A binder for this site on the MurR/RpiR family transcriptional regulator from Bacillota has to cover exposed hydrophobic side chains while accommodating the basic and acidic residues around them. The designs compared here were nanobodies (VHH). All structures were predicted, and the binding outcomes were computed from those models rather than measured.

Target sequence: MQIIKTSVIENIKHNFEELFPAEKKTAQYILDHLEEVTLLNISQLAKKAHASEASIVRMAKHLGYNGFFQMRLLLSNDVA

Starting nanobody: EVQLVESGGGVVQPGGSLRLSCAASGFTSIILAMYWYRQAAGIERELIASIDDEGDTKYVDSVKGRFTISRDNSENTMYLQMNSLRAEDTGLYYCAADEIGPGFESLEYWGQGTLVTVSS

Computed backbone of the complex, before any changes:
Amino acid sequence: MQIIKTSVIENIKHNFEELFPAEKKTAQYILDHLEEVTLLNISQLAKKAHASEASIVRMAKHLGYNGFFQMRLLLSNDVA
Amino acid sequence: EVQLVESGGGVVQPGGSLRLSCAASGFTSIILAMYWYRQAAGIERELIASIDDEGDTKYVDSVKGRFTISRDNSENTMYLQMNSLRAEDTGLYYCAADEIGPGFESLEYWGQGTLVTVSS
Repeated sequence: MQIIKTSVIENIKHNFEELFPAEKKTAQYILDHLEEVTLLNISQLAKKAHASEASIVRMAKHLGYNGFFQMRLLLSNDVA
Repeated sequence: EVQLVESGGGVVQPGGSLRLSCAASGFTSIILAMYWYRQAAGIERELIASIDDEGDTKYVDSVKGRFTISRDNSENTMYLQMNSLRAEDTGLYYCAADEIGPGFESLEYWGQGTLVTVSS
């Protein structure tokens, strides 16, 4: 298990241009709605970002997380 | 058992072409993305091309315009068409794939690699 020291917000900003188009939709939504996203399940986030659940998982992997739940947990820490 | 099996490597002259294949089997859920990596002697493995489950592709600059990644979903096979090959393209080419897990995690798999040698 890798310890992730960089905040989710910093990871998104640093890697934004390397994300696939569908992944950018979710990434941008997270940057614009930080606190809200910490309260959403993956289905709700997919609907709000106009993205698929698959693309959310893909984005989380490309940012270095193991999936949606780890990413959201770490985001919650960042916004607290 | 999930398997990724590369084929199509070989020896080719500069300016030549090769088509690599990656046959995927044993996946039970969505393949999120598939990738081609290459590793030259003494260098770390580098990502050179990727294709996601929506068909969008990305390439590193050194292969843009020369390499084309594609995916045949009916065959669960990914291809890399390599044109205008150069000596610096020599290396071991790996297929990799991400599968969505039941907890919305990403599960990573790797093939064994296929050797490409570009020499006169």

Numbering runs sequentially along each chain, without an antibody scheme, and residues belong to the binder unless marked as the target's. Each mutant was made from, and compared with, the best design so far, initially the starting nanobody.

## Mutant 1: Lys58Tyr

Lys58Tyr in CDR2 was predicted to impair binding. The lysine had hydrogen-bonded to the backbone of target Leu19 and rested against target Phe20. The mutant could not be placed reliably, but a rigid ring probably could not reproduce that flexible reach.

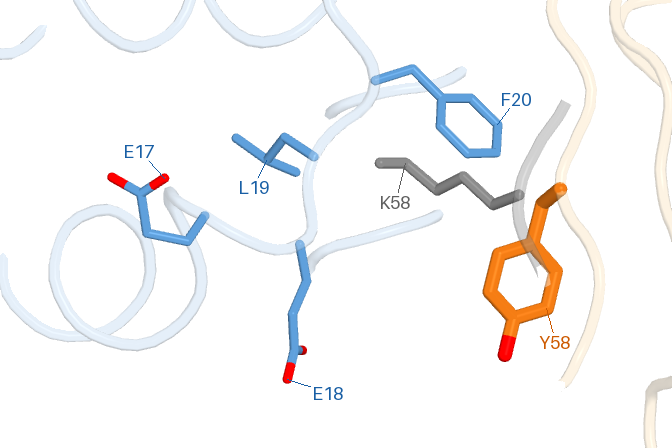
Lys58Tyr near target Leu19 and Phe20, with the old side chain gray, the new one orange and target residues blue. Throughout, dashed lines are the polar contacts of just the one model drawn; only those that persist from model to model count as bonds in the text.

## Mutant 2: Glu54Met, Asp98Asn

Glu54Met with Asp98Asn gave a large predicted loss. Glu54 in CDR2 had formed a salt bridge with target Arg58, as had Asp98 in CDR3 with target Lys61. No dependable complex emerged, plausibly because both replacements removed a complementary negative charge.

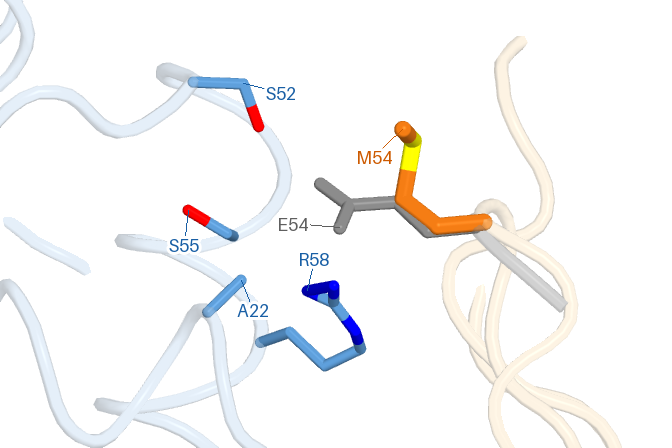
Glu54Met, overlaid on the earlier design's pose, near target Ser55 and Arg58.

## Mutant 3: Tyr35Asp, Glu54Arg

Combining Tyr35Asp and Glu54Arg was expected to reduce affinity. Tyr35 in CDR1 had hydrogen-bonded to target His62. Aspartate may have been too short to do so, and arginine may have repelled target Arg58, though the mutant's placement was uncertain.

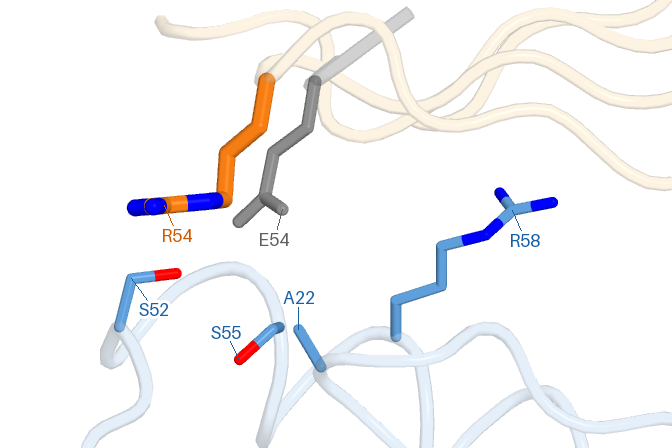
Glu54Arg beside target Ala22, Ser52, Ser55 and Arg58.

## Mutant 4: Thr57Tyr, Ser106Glu

Thr57Tyr plus Ser106Glu was predicted to diminish binding sharply. Thr57 in CDR2 had only grazed target Phe20, whereas Ser106 in CDR3 had lain against target Lys61 and shared a backbone hydrogen bond with target Asn66. Larger side chains may have crowded the interface, but there was no trustworthy model to check.

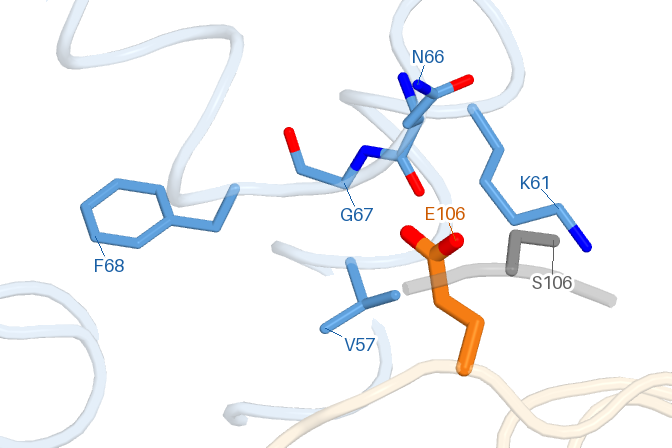
Ser106Glu near target Lys61 and Asn66.

## Mutant 5: Glu54Ile, Lys58Met

The Glu54Ile and Lys58Met mutant was expected to be a much weaker binder. Its binding mode was unresolved, but these nonpolar side chains could supply neither the salt bridge to target Arg58 nor the hydrogen bond to target Leu19.

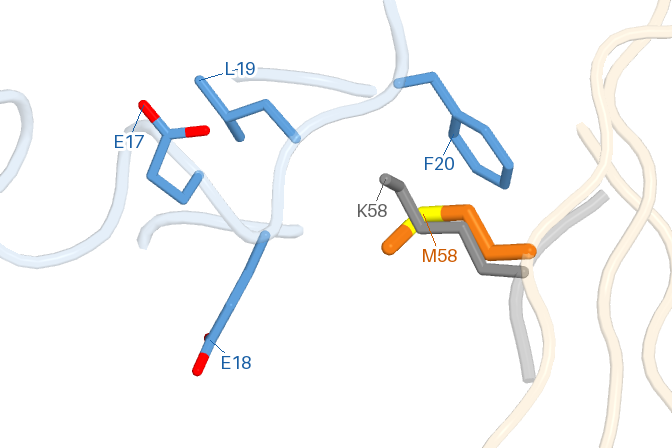
Lys58Met alongside target Glu17 through Phe20.

## Mutant 6: Asp56Met, Lys58Arg

Asp56Met and Lys58Arg in CDR2 produced a predicted loss. Asp56 had contacted target Phe20 and Pro21, and methionine kept only the former. Arginine moved the hydrogen bond from the backbone of target Leu19 to that of target Glu18. Elsewhere, Tyr35 lost its bond to target His62 and Glu108 its salt bridge to target Lys61, suggesting a wider shift.

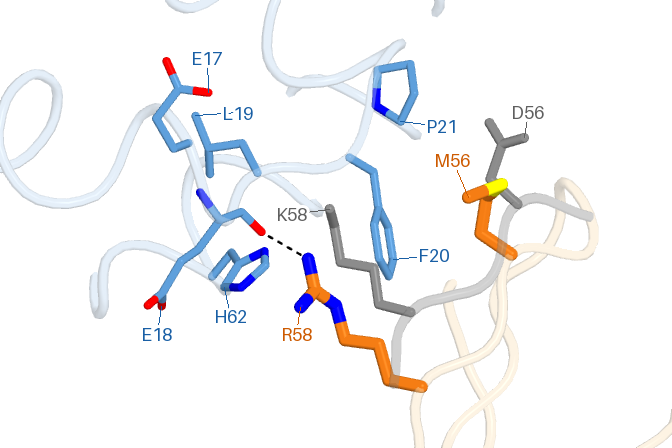
Lys58Arg and Asp56Met near target Glu18, Leu19, Phe20 and Pro21.

## Mutant 7: Asp56Val, Phe104Lys

Asp56Val with Phe104Lys was predicted to impair binding severely. Phe104 in CDR3 had covered target Ile42 and Val57, its backbone hydrogen-bonded to that of target Phe68. A charge on this hydrophobic patch was probably costly, although the uncertain model and the accompanying valine left the cause open.

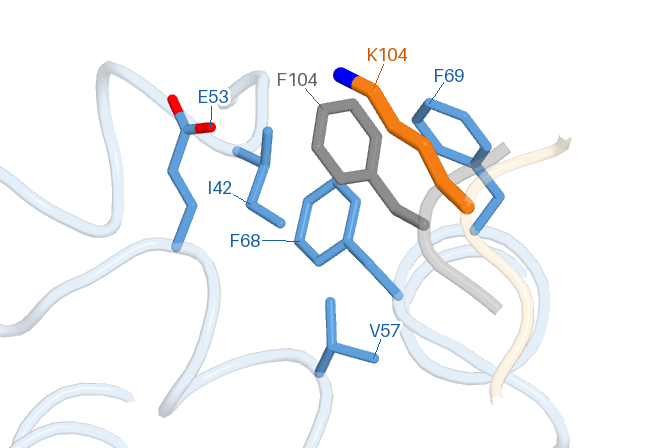
Phe104Lys, overlaid on the earlier design's pose, near target Ile42, Val57 and Phe68.

## Mutant 8: Phe104Met, Glu105Ser

A large predicted loss followed Phe104Met and Glu105Ser. Glu105 had only brushed target Val57, Asn66 and Gly67, so the missing ring was the likelier cause. Hydrophobicity alone may not suffice at position 104, though no convincing complex was obtained.

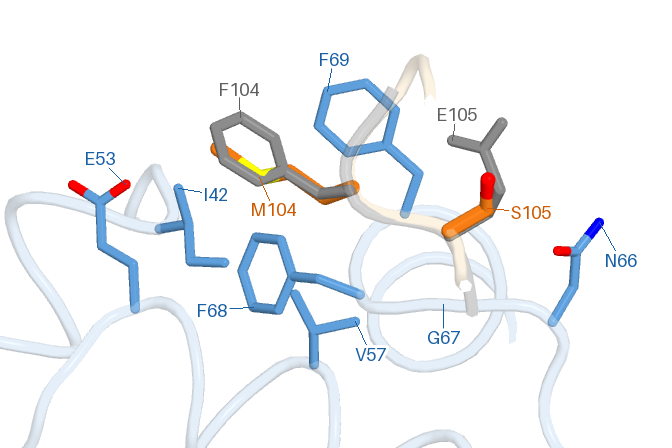
Phe104Met and Glu105Ser near target Ile42, Val57 and Asn66.

## Mutant 9: Glu54Met

Glu54Met alone was expected to reduce affinity greatly. It removed the carboxylate that had paired with target Arg58 and left no well-defined binding mode. This replacement could therefore have accounted for mutant 2, leaving the effect of Asp98Asn unknown.

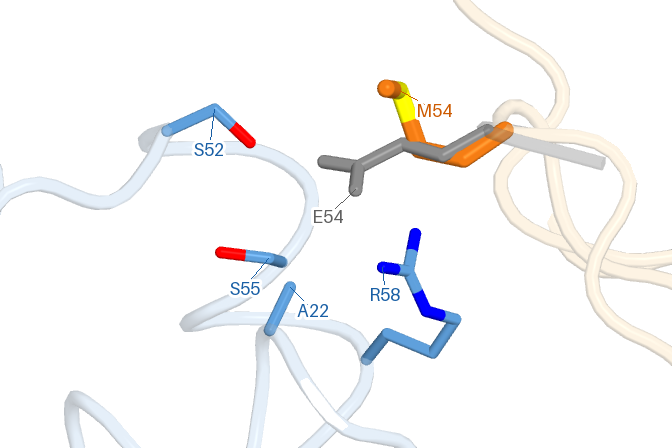
Glu54Met beside target Ala22, Ser52, Ser55 and Arg58.

## Mutant 10: Ile100Leu

Ile100Leu in CDR3 was predicted to improve binding and was carried forward. Both isomers sat against target Val57, so the contacts did not explain the difference. Branching farther from the backbone may have allowed a better fit.

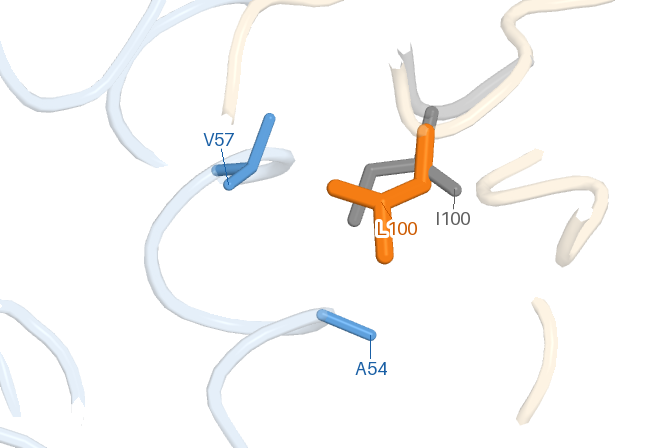
Ile100Leu beside target Ala54 and Val57.

## Mutant 11: Phe104Tyr, Glu105Arg

Phe104Tyr with Glu105Arg brought a predicted gain, and both joined Leu100 in the best design so far. Tyrosine preserved the contacts with target Ile42, Val57 and Phe69 and the backbone bond to target Phe68, while adding packing and a hydrogen bond with target Glu53. Arg105 settled against target Asn66, and Ser50 against target Phe20, although Leu32 lost a backbone hydrogen bond to target Arg58. A hydroxyl suits a hydrophobic patch edged by an acid, but either replacement could have contributed.

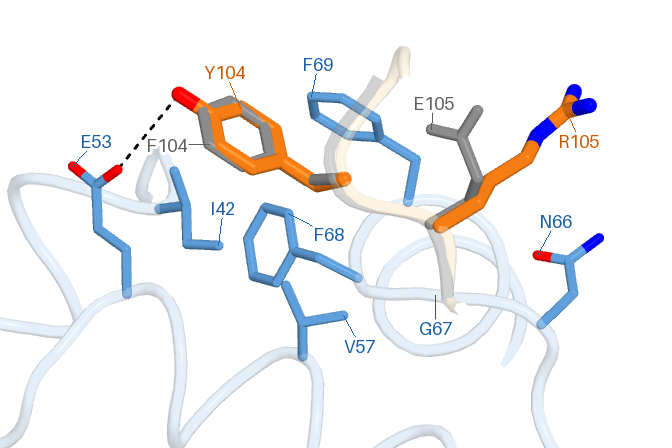
Phe104Tyr and Glu105Arg near target Ile42, Glu53, Val57 and Asn66.

## Mutant 12: Asp52Val

Asp52Val in CDR2 was predicted to diminish binding greatly. Aspartate had touched target Phe20 and Arg58, forming a salt bridge with the latter. The mutant had no reliable placement, perhaps because a branched, nonpolar side chain fitted poorly beside that charge.

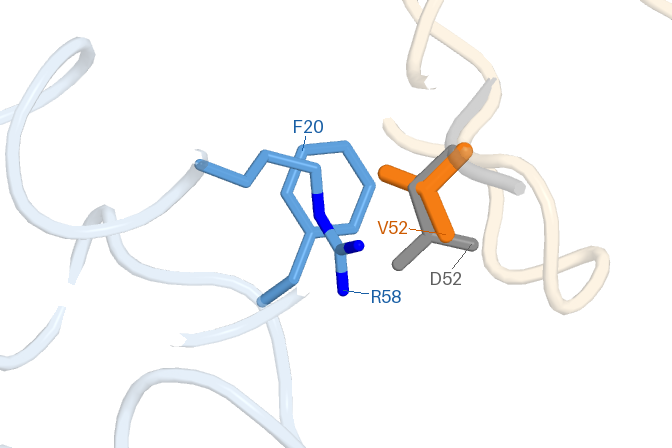
Asp52Val, overlaid on the earlier design's pose, beside target Phe20 and Arg58.

## Mutant 13: Glu54His, Lys58Met

With Glu54His and Lys58Met, the nanobody was expected to be a far weaker binder. Glu54 made only marginal contact with target Arg58 in the best design so far, while Lys58 still bonded to the backbone of target Leu19. Losing that bond, the negative charge or both may have mattered, but the modelled complex was too uncertain to tell.

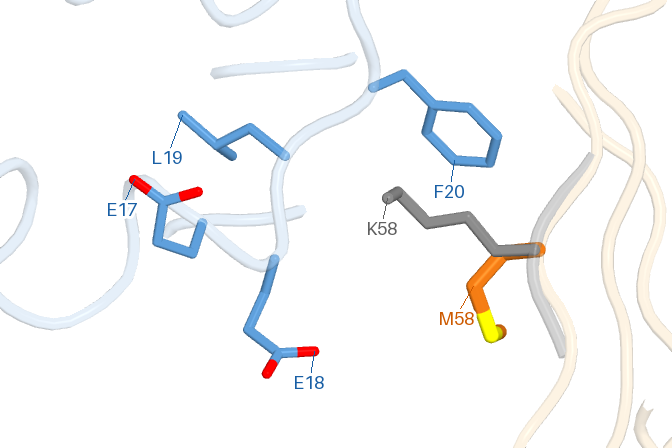
Lys58Met, overlaid on the earlier design's pose, near target Leu19 and Phe20.

## Mutant 14: Ser50Gly, Tyr104Asn

Ser50Gly and Tyr104Asn caused a large predicted loss. Glycine nearly lost touch with target Phe20. Asparagine kept target Ile42 and the backbone bond to target Phe68, but gave up target Glu53, Val57 and Phe69. Contacts elsewhere rearranged, including a new hydrogen bond from Glu54 to target Ser52, apparently without making up for the smaller side chains.

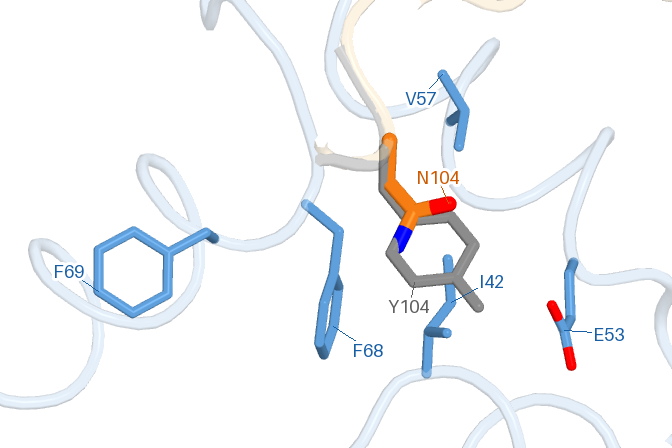
Tyr104Asn near target Ile42, Glu53, Val57 and Phe69.

## Mutant 15: Lys58Arg

Lys58Arg by itself was predicted to impair binding. As in mutant 6, arginine stayed against target Phe20 but bonded to the backbone of target Glu18 instead of target Leu19. Since the charge was unchanged, side-chain length and shape probably made the difference.

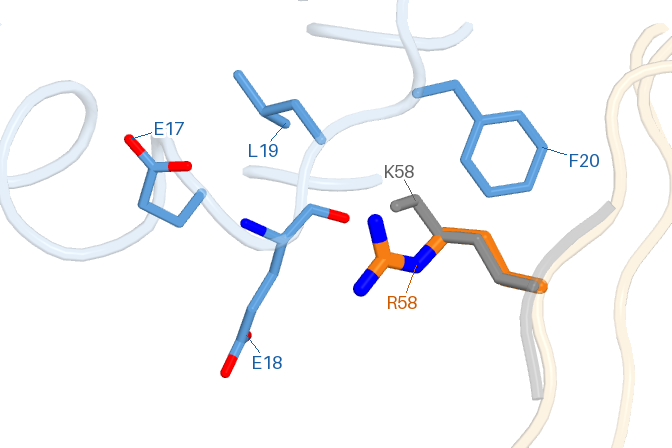
Lys58Arg beside target Glu18, Leu19 and Phe20.

## Mutant 16: Asp52Ser, Glu108Ser

Asp52Ser with Glu108Ser was expected to enhance affinity, and both were kept. Ser52 still touched target Phe20 and Arg58 but made no salt bridge. Ser108 in CDR3 gave up the salt bridge to target Lys61, and Ser50 lost its packing against target Phe20. These contacts did not explain the gain, though serine may cost less to desolvate than a carboxylate. Together with Asp52Val, this suggested that position 52 needed a small polar residue more than a charge.

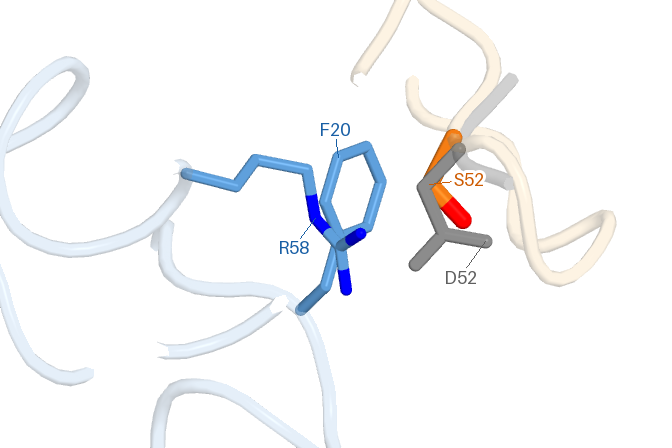
Asp52Ser beside target Phe20 and Arg58.

## Mutant 17: Tyr104Phe, Arg105Asp

Tyr104Phe plus Arg105Asp yielded a predicted loss. Phenylalanine retained the hydrophobic packing but lost the hydrogen bond to target Glu53. Asp105 leaned on target Asn66, which Arg105 had only skimmed in the preceding design. The result was consistent with a useful tyrosine hydroxyl, although the charge reversal could also have been responsible.

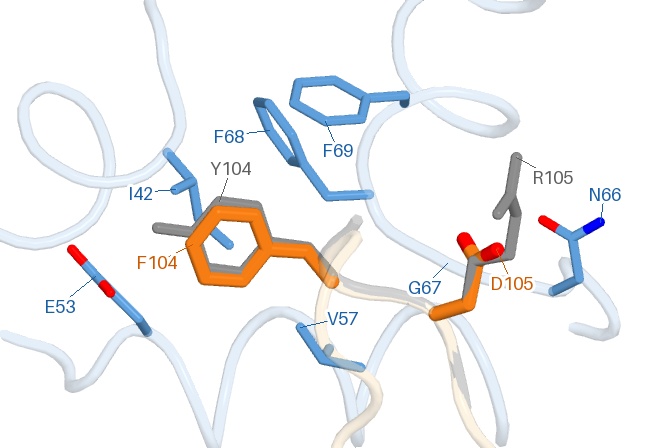
Tyr104Phe and Arg105Asp near target Glu53, Val57 and Asn66.

## What the predictions favor

The best design overall was mutant 16, carrying Asp52Ser, Ile100Leu, Phe104Tyr, Glu105Arg and Glu108Ser. Its interface was modelled with confidence, and it was expected to be a much stronger binder than the starting nanobody.

Final nanobody: EVQLVESGGGVVQPGGSLRLSCAASGFTSIILAMYWYRQAAGIERELIASISDEGDTKYVDSVKGRFTISRDNSENTMYLQMNSLRAEDTGLYYCAADELGPGYRSLSYWGQGTLVTVSS

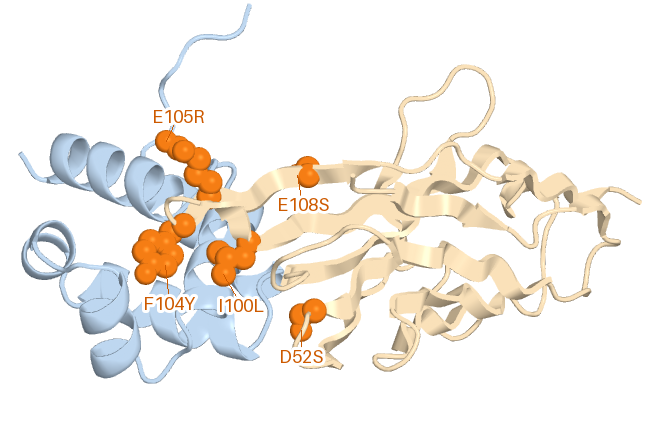
The whole final complex, with the target pale blue, the binder pale orange and side chains that differ from the start as orange spheres.

The predictions favor covering the hydrophobic surface around target Val57 with Leu32, Leu100 and an aromatic ring at 104, preferably a tyrosine that also reaches target Glu53. The backbones of Tyr104 and Ser106 hold CDR3 against target Phe68 and Asn66.

Around that surface, they favor Asp53 and Glu54 facing target Arg58, Asp98 facing target Lys61, and Tyr35 bonding to target His62, although only Glu54 among these was tested alone. Near target Phe20, the preferred arrangement has a small polar residue at 52, Asp56 and lysine at 58. That lysine lay against target Glu18 and Phe20 in the final model without its earlier hydrogen bond, so its fit may matter as much as that bond.

The predictions argue against removing the ring at 104, removing the acid at 54, putting valine at 52 or exchanging Lys58, even for arginine. They do not require every possible salt bridge, since the design with serines at 52 and 108 was preferred over the one with acids there.